# Nanobody mutations against a STAS domain-containing protein

The target is a STAS domain-containing protein from Alicyclobacillaceae.

Target sequence: MSLSVQVTQASPQSAVVKVEGEVDIFTVDHLLAAIEKCNAKTIVLNCEGLVFIDSTGIGLLLRKMVELKEQGINVTFDSVPEPIDAILDEMGIYEILDELNGR

Starting nanobody, numbered sequentially along the chain: QVQLVESVGGLVQPGDSLRLSCAASGPTFLIRNMAWFRQVPGKEREFVSHIKNSGRTNYADSVEGRFTISRDSAKRTVYLQMNTLAPEDTAAYYCAASESYGKPYYPLDGWDSWGQGTLVTVSS

Structure prediction before any mutation:
Amino acid sequence: MSLSVQVTQASPQSAVVKVEGEVDIFTVDHLLAAIEKCNAKTIVLNCEGLVFIDSTGIGLLLRKMVELKEQGINVTFDSVPEPIDAILDEMGIYEILDELNGR
Amino acid sequence: QVQLVESVGGLVQPGDSLRLSCAASGPTFLIRNMAWFRQVPGKEREFVSHIKNSGRTNYADSVEGRFTISRDSAKRTVYLQMNTLAPEDTAAYYCAASESYGKPYYPLDGWDSWGQGTLVTVSS
Repeated sequence: MSLSVQVTQASPQSAVVKVEGEVDIFTVDHLLAAIEKCNAKTIVLNCEGLVFIDSTGIGLLLRKMVELKEQGINVTFDSVPEPIDAILDEMGIYEILDELNGR
Repeated sequence: QVQLVESVGGLVQPGDSLRLSCAASGPTFLIRNMAWFRQVPGKEREFVSHIKNSGRTNYADSVEGRFTISRDSAKRTVYLQMNTLAPEDTAAYYCAASESYGKPYYPLDGWDSWGQGTLVTVSS
């Protein structure tokens, strides 16, 4: 149960949120709070250090992403490690993300 | 929009090797997949190889074992190492990038950005 989140302003309109560790019911609020504090229209989640995510963690993250999309704020996943990529694919998350982006 | 620029192709002999590269620029954080396709004049563009940001790769049956796709994630550059080239590999080779997370890689309509193509000719 550990999560590290680092926010970097990449440009006046975009921010990078670097995520390291585990995202679950115990940690996801820390990630959501960091995302909410970004003052940007594009927020890139750098998932290079993500080692675990469960259905509760991803479900709450998706709900926040939908909420922010309605406010004109786009949150994207970047650098998803292969083990996490496989989990998200099996859970049907990628279909949901594509639908959110009009794809 | 993401822009893609392929390296110069070439004219080679059967059995030769050739390495293509494709550099991406623009909002490259949107890229989830990169691929190579190829097209013989008068025919439809066909899938050659694909790599996800996660490192997973896929190949068309006709090139598996001979071609290798790889990526330099830091520079958002994809490579295609083509070994044991044969005349039937003669084609324009196109780099492609996709912003989609889960769409299939083999259909053409899943790809958002395309390079202008580079000609590879394997003499007969």

All structures and effects described here come from a structure prediction model, not from measurement, and may not reflect real binding.

## F29Y + N53F

The binder's Phe29, in CDR1, rests on the target's strand residues Thr42 and Val44, while Asn53, in CDR2, only grazes target Asp78. Once F29Y + N53F is made, the predicted interaction is strengthened, and this mutant becomes the baseline.

Tyr29 keeps the same partners, and Phe53 lies against target Asp78, Val80 and Tyr94. The added packing is a plausible cause, though the two mutations cannot be credited separately.

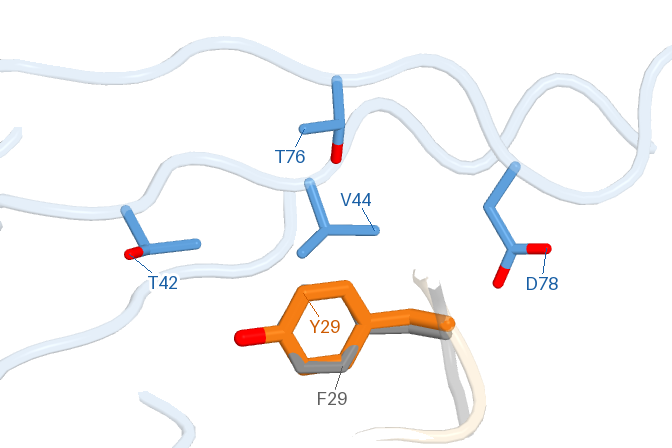
F29Y near target Thr42 and Val44, with the old side chain gray, the new one orange and target residues blue. These views use one predicted model apiece and draw its polar contacts as dashes; the description keeps to bonds found in a majority of the models.

## R32W + Y101K

Binder Arg32 (CDR1) and Tyr101 (CDR3) hydrogen-bond to the backbone of target Phe77. Tyr101 also packs against target Phe77, Tyr94, Leu97 and Asp98, and its backbone bonds to Asp98. When R32W + Y101K is applied, binding is expected to weaken sharply.

The model cannot place this mutant with confidence. Burying a charge where a ring sat could be costly, as could the bulk of tryptophan.

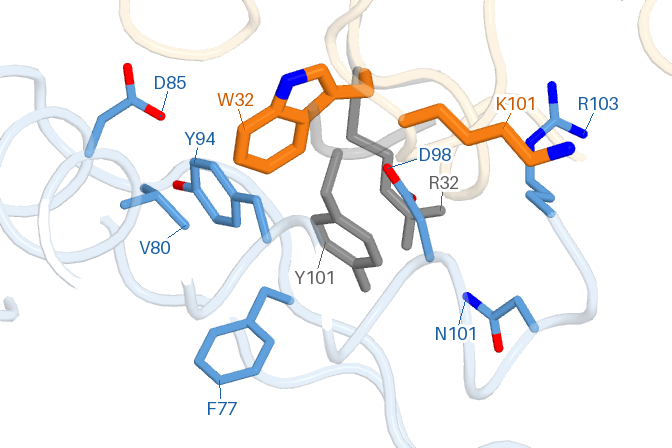
R32W + Y101K laid onto the earlier design's pose, near target Phe77, Tyr94 and Asp98.

## R32K

Binder Arg32, bonded to the target's Phe77 backbone, now changes alone. Under R32K, predicted affinity goes up, and the mutation joins the baseline.

Lys32 keeps that bond and adds another to target Thr76, to which binder Tyr101 now bonds as well. Lysine's compact charged tip may fit this strand better than arginine's broad one.

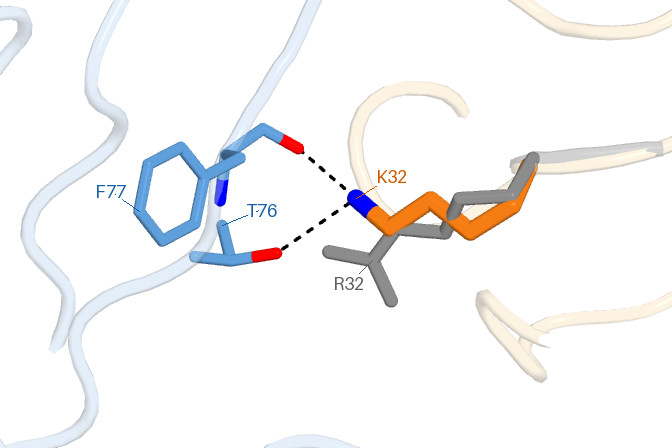
R32K beside target Thr76 and Phe77.

## Y101I

Binder Tyr101 combines hydrogen bonds to target Thr76 and Phe77 with packing that extends to the helical Tyr94, Leu97 and Asp98. In silico, the Y101I mutant's affinity declines steeply relative to the baseline.

Ile101 still touches Tyr94 and Leu97 and keeps its backbone bond to Asp98, but it loses the strand. New salt bridges from binder Arg56 and Arg76 do not compensate. Hydrophobicity alone seems insufficient where tyrosine spans helix and strand.

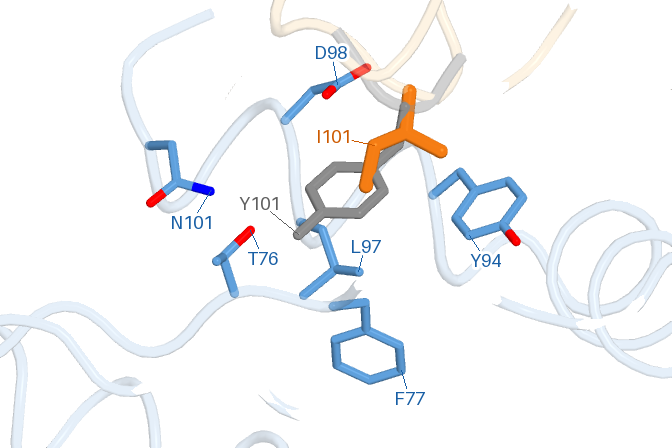
Y101I among target Thr76, Phe77, Tyr94, Leu97 and Asp98.

## S54H

Binder Ser54, in CDR2, sits against the target's helical Glu82 and Asp85 and hydrogen-bonds to the latter. Relative to the baseline, S54H is predicted to bind less well.

His54 still bonds to Asp85 but no longer touches Glu82. The larger ring may sit awkwardly so close to the helix.

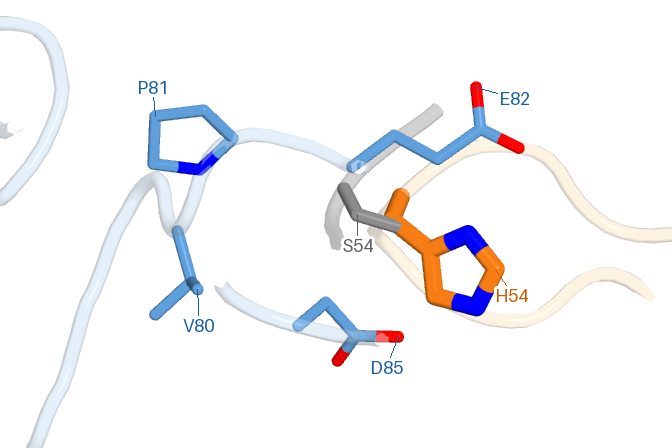
S54H near target Glu82 and Asp85.

## F53H

In the baseline, binder Phe53 covers target Phe77, Asp78, Val80 and Tyr94. Once F53H is made, the modelled interaction is undermined.

His53 touches only Val80, and neighbouring binder Ser54 loses its bond to target Asp85. A smaller, more polar ring appears to cover this largely hydrophobic patch less well.

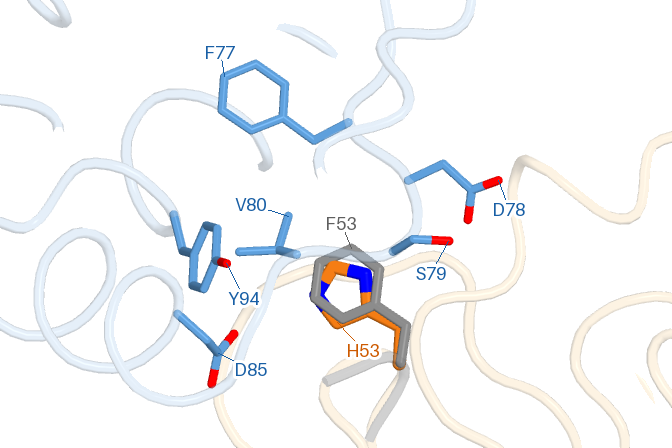
F53H near target Phe77, Asp78, Val80 and Tyr94.

## S100R

Binder Ser100, in CDR3, hydrogen-bonds to Arg103 in a target loop. When S100R is applied, predicted binding stays about the same, and the baseline keeps serine.

Arg100 lies against Arg103 without the hydrogen bond. That bond seems dispensable, and the like charges may be tolerated because flexible side chains can turn their tips apart.

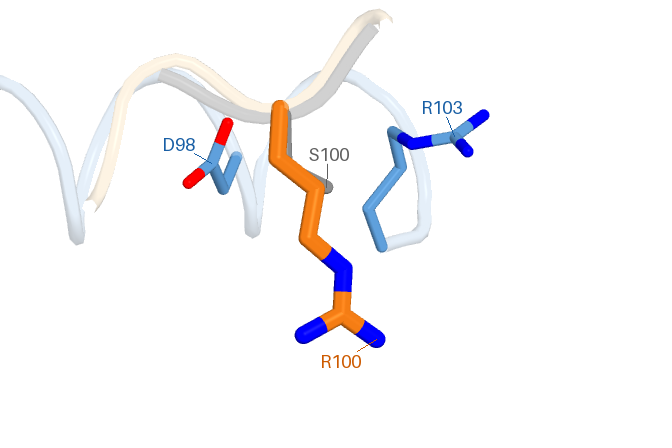
S100R near target Asp98 and Arg103.

## Y29N

Binder Tyr29 lies across target Thr42 and Val44. Under Y29N, computed affinity goes down.

Asn29 reaches only Val44. These branched strand residues probably pair better with a broad ring than with a short amide.

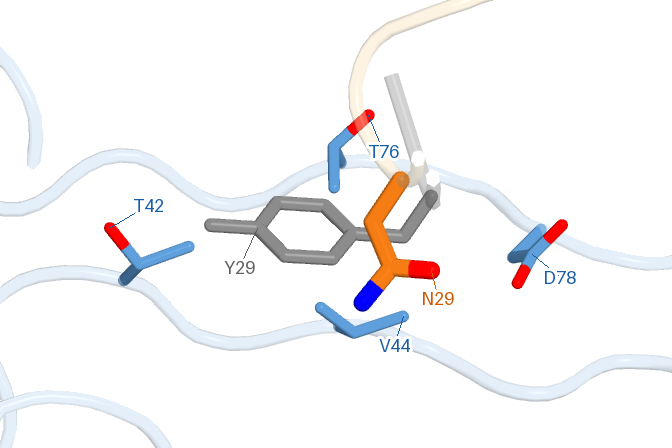
Y29N beside target Thr42 and Val44.

## Y29E + F53L

Two binder rings change together: Tyr29, on target Thr42 and Val44, and Phe53, on the patch around target Val80. In silico, this mutant's affinity falls below the baseline's.

Glu29 retains only Val44, Leu53 retains only Val80, and binder Ser54 loses its bond to target Asp85. Reduced coverage at either site could be responsible.

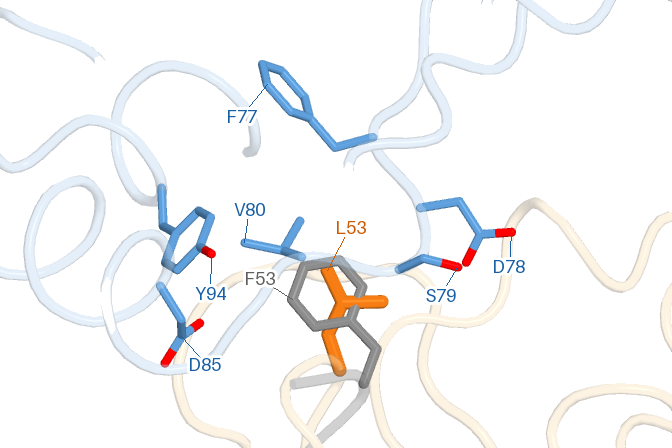
F53L near target Phe77, Val80 and Tyr94.

## F53W + Y101N

Binder Phe53 and Tyr101 both pack against target Phe77 and Tyr94. Relative to the baseline, F53W + Y101N is expected to bind much more weakly.

No reliable binding geometry emerges. Asparagine is likely too short to do the work of Tyr101, and tryptophan might crowd position 53, but their effects cannot be separated.

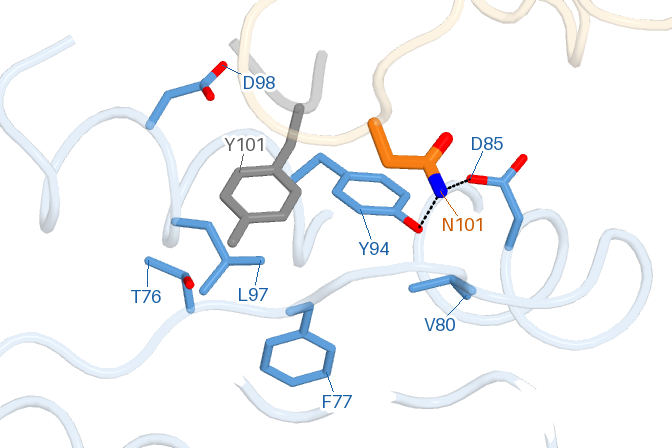
Y101N near target Thr76, Phe77, Tyr94 and Leu97.

## R56K + Y101F

Binder Arg56, in CDR2, forms a salt bridge with target Glu82, while Tyr101 hydrogen-bonds to target Thr76 and the Phe77 backbone. Once R56K + Y101F is made, the predicted interaction is weakened.

Lys56 hardly reaches Glu82. Phe101 still packs on Phe77, Tyr94 and Leu97, but without a hydroxyl it cannot bond to the strand. Either loss may contribute.

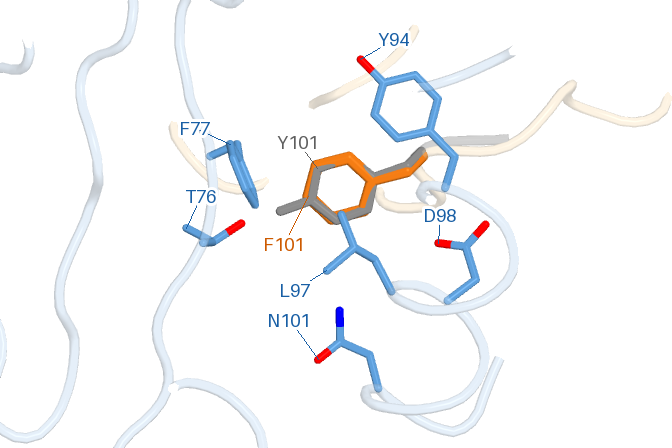
Y101F among target Thr76, Phe77, Tyr94 and Leu97.

## K32Q

Binder Lys32 hydrogen-bonds to target Thr76 and the Phe77 backbone. When K32Q is applied, binding is expected to weaken greatly.

Gln32 keeps only the backbone bond. Binder Tyr101 also loses Thr76, and Phe53 leaves target Asp78 and Val80, while Lys52 and Arg56 gain other contacts. Lysine may help organize its neighbours. Its charge could also matter on this acidic target, since arginine too fares better than glutamine.

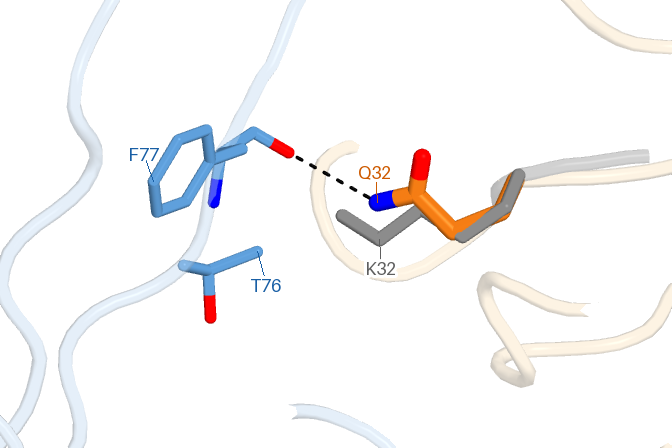
K32Q beside target Thr76 and Phe77.

## S54P

Binder Ser54 touches target Glu82 and bonds to Asp85. Under S54P, predicted affinity holds roughly steady, and the baseline is unchanged.

Pro54 makes no lasting contact. Binder Phe53 shifts from target Asp78 and Val80 to Glu82 and Asp85, Tyr29 gains Asp78, and Lys32 loses Thr76. These changes may offset one another. Serine's hydrogen bond thus looks optional, and histidine's problem is more likely bulk.

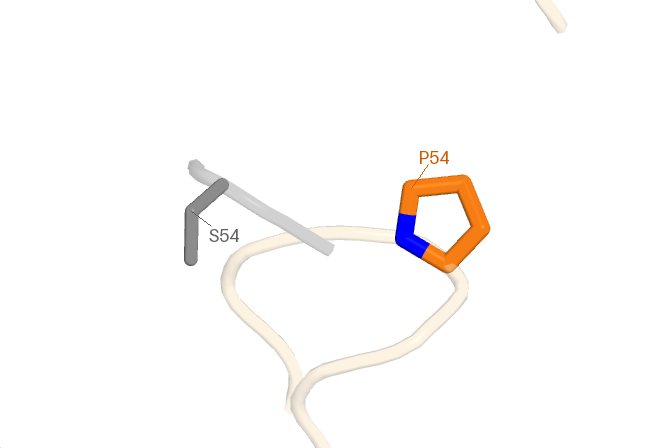
S54P with the old binder laid onto the new pose and no target residue close enough to draw.

## W111Y

Binder Trp111, in CDR3, has no consistent contact with the target. In silico, the W111Y mutant's affinity improves, and it becomes the baseline.

Tyr111 makes no such contact either, but binder Ser100 switches its hydrogen bond from target Arg103 to Asp98. The contacts do not clearly explain the gain, which may reflect a change in how CDR3 is shaped.

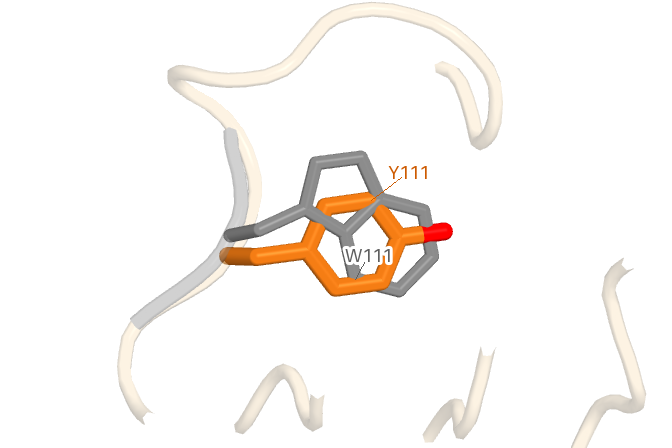
W111Y, with no target residue close enough to draw.

## F53Q + D112N

Binder Phe53 packs on target Asp78 and Val80, and Asp112, in CDR3, forms a salt bridge with target Arg103. Relative to the baseline, F53Q + D112N is predicted to bind less tightly.

Gln53 keeps Val80 and bonds to the backbone of target Ser79, while Asn112 only brushes Arg103. Binder Ser54 and Arg56 gain contacts with target Glu82, yet these apparently cannot make up for the lost ring, the lost charge, or both.

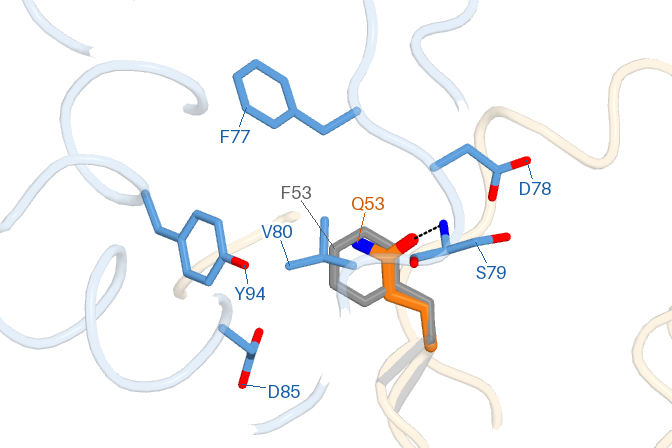
F53Q near target Asp78, Ser79 and Val80.

## R56H

Binder Arg56 now forms salt bridges with target Glu82 and Asp85. Once R56H is made, the modelled interaction stays about as strong, and arginine remains in the baseline.

His56 packs against Glu82 and hydrogen-bonds to it. A close polar contact seems able to replace the salt bridges, perhaps because water screens them.

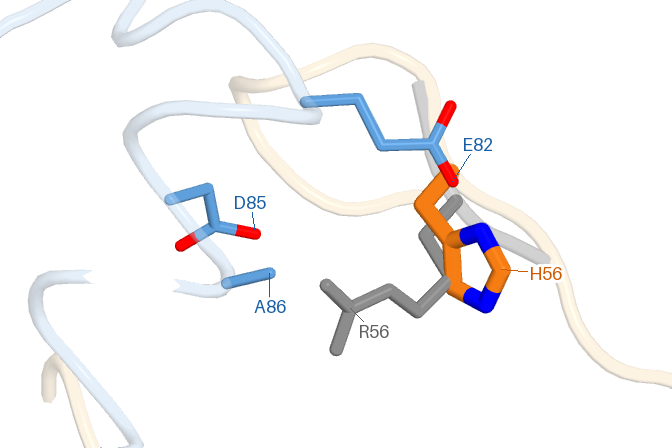
R56H near target Glu82 and Asp85.

## G102T

Binder Gly102, in CDR3, bonds through its backbone to target Asp98. When G102T is applied, predicted binding weakens.

Thr102 keeps that bond, adds a side-chain bond to Asp98 and packs on target Tyr94 and Glu95. Binder Phe53 also gains target Phe77 and Tyr94. These contacts do not account for the decline, though the loop may need a backbone shape that glycine adopts more easily.

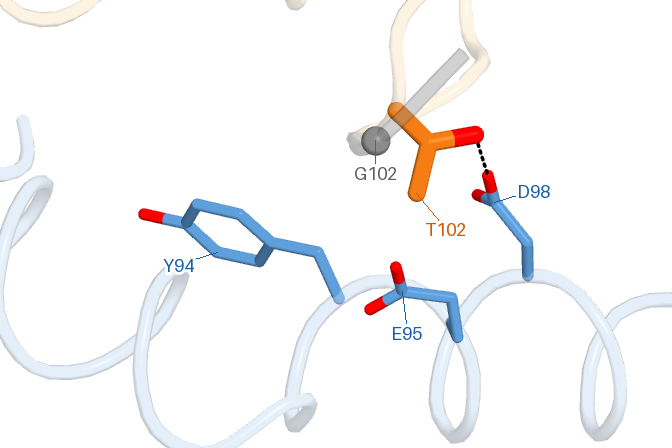
G102T near target Tyr94, Glu95 and Asp98.

## Y29F + Y101R

Binder Tyr29 rests on target Thr42 and Val44, and Tyr101 links the Thr76 and Phe77 strand to the Tyr94 helix. Under Y29F + Y101R, computed affinity drops sharply.

The model finds no convincing placement. Since Phe29 packs on the same partners in the starting design, the charged Arg101 is the likelier cause, although it is not tested alone.

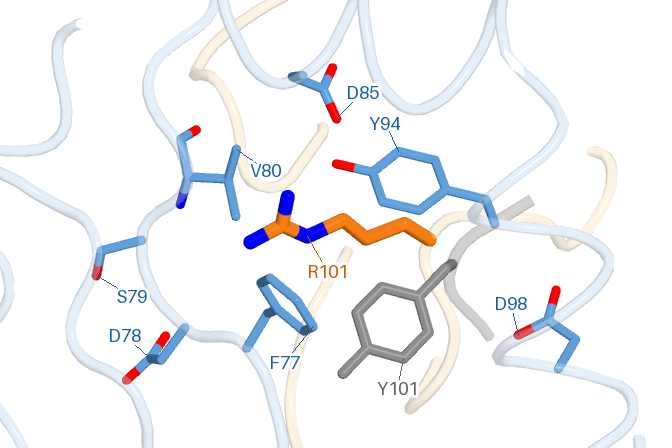
Y101R laid onto the earlier design's pose, near target Phe77, Tyr94 and Asp98.

## The final design

The best design carries F29Y + R32K + N53F + W111Y. It is predicted to bind far better than the starting nanobody, with a confidently modelled interface.

Final sequence: QVQLVESVGGLVQPGDSLRLSCAASGPTYLIKNMAWFRQVPGKEREFVSHIKFSGRTNYADSVEGRFTISRDSAKRTVYLQMNTLAPEDTAAYYCAASESYGKPYYPLDGYDSWGQGTLVTVSS

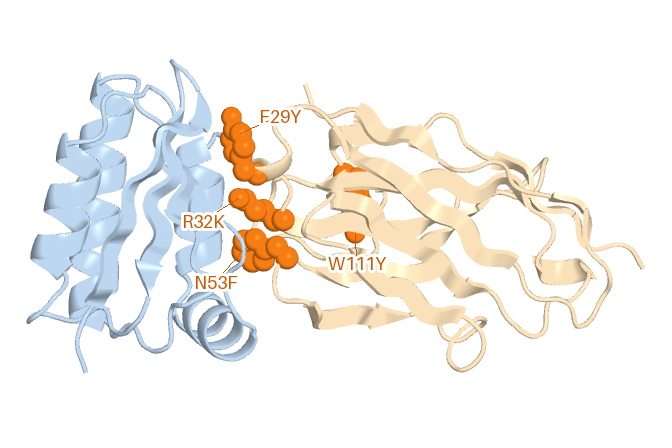
The final complex, with the target pale blue, the binder pale orange and the side chains that differ from the start as orange spheres.

## What this target wants from a binder

The predictions favor tyrosine at binder position 101, with its ring against target Phe77, Tyr94 and Leu97 and its hydroxyl bonded to the strand at Thr76 and Phe77. Every mutant that replaces it has lower predicted affinity. The predictions also favor lysine at 32 for that same strand, an aromatic ring at 29 over target Thr42 and Val44, and phenylalanine at 53 beside target Val80. Glycine is preferred to threonine at 102, and tyrosine to tryptophan at 111, apparently for indirect reasons.

Complementary charges surround this core. Binder Lys52 and Arg56 face the target's acidic Glu82 and Asp85 helix, while binder Glu99 and Asp112 pair with target Arg103. There is some freedom here, as histidine at 56, proline at 54 and arginine at 100 each leave predicted binding about the same.

The models argue against shrinking the rings at 29, 53 and 101, putting glutamine at 32, and adding a bulky histidine at 54. They also warn that extra contacts need not mean tighter predicted binding.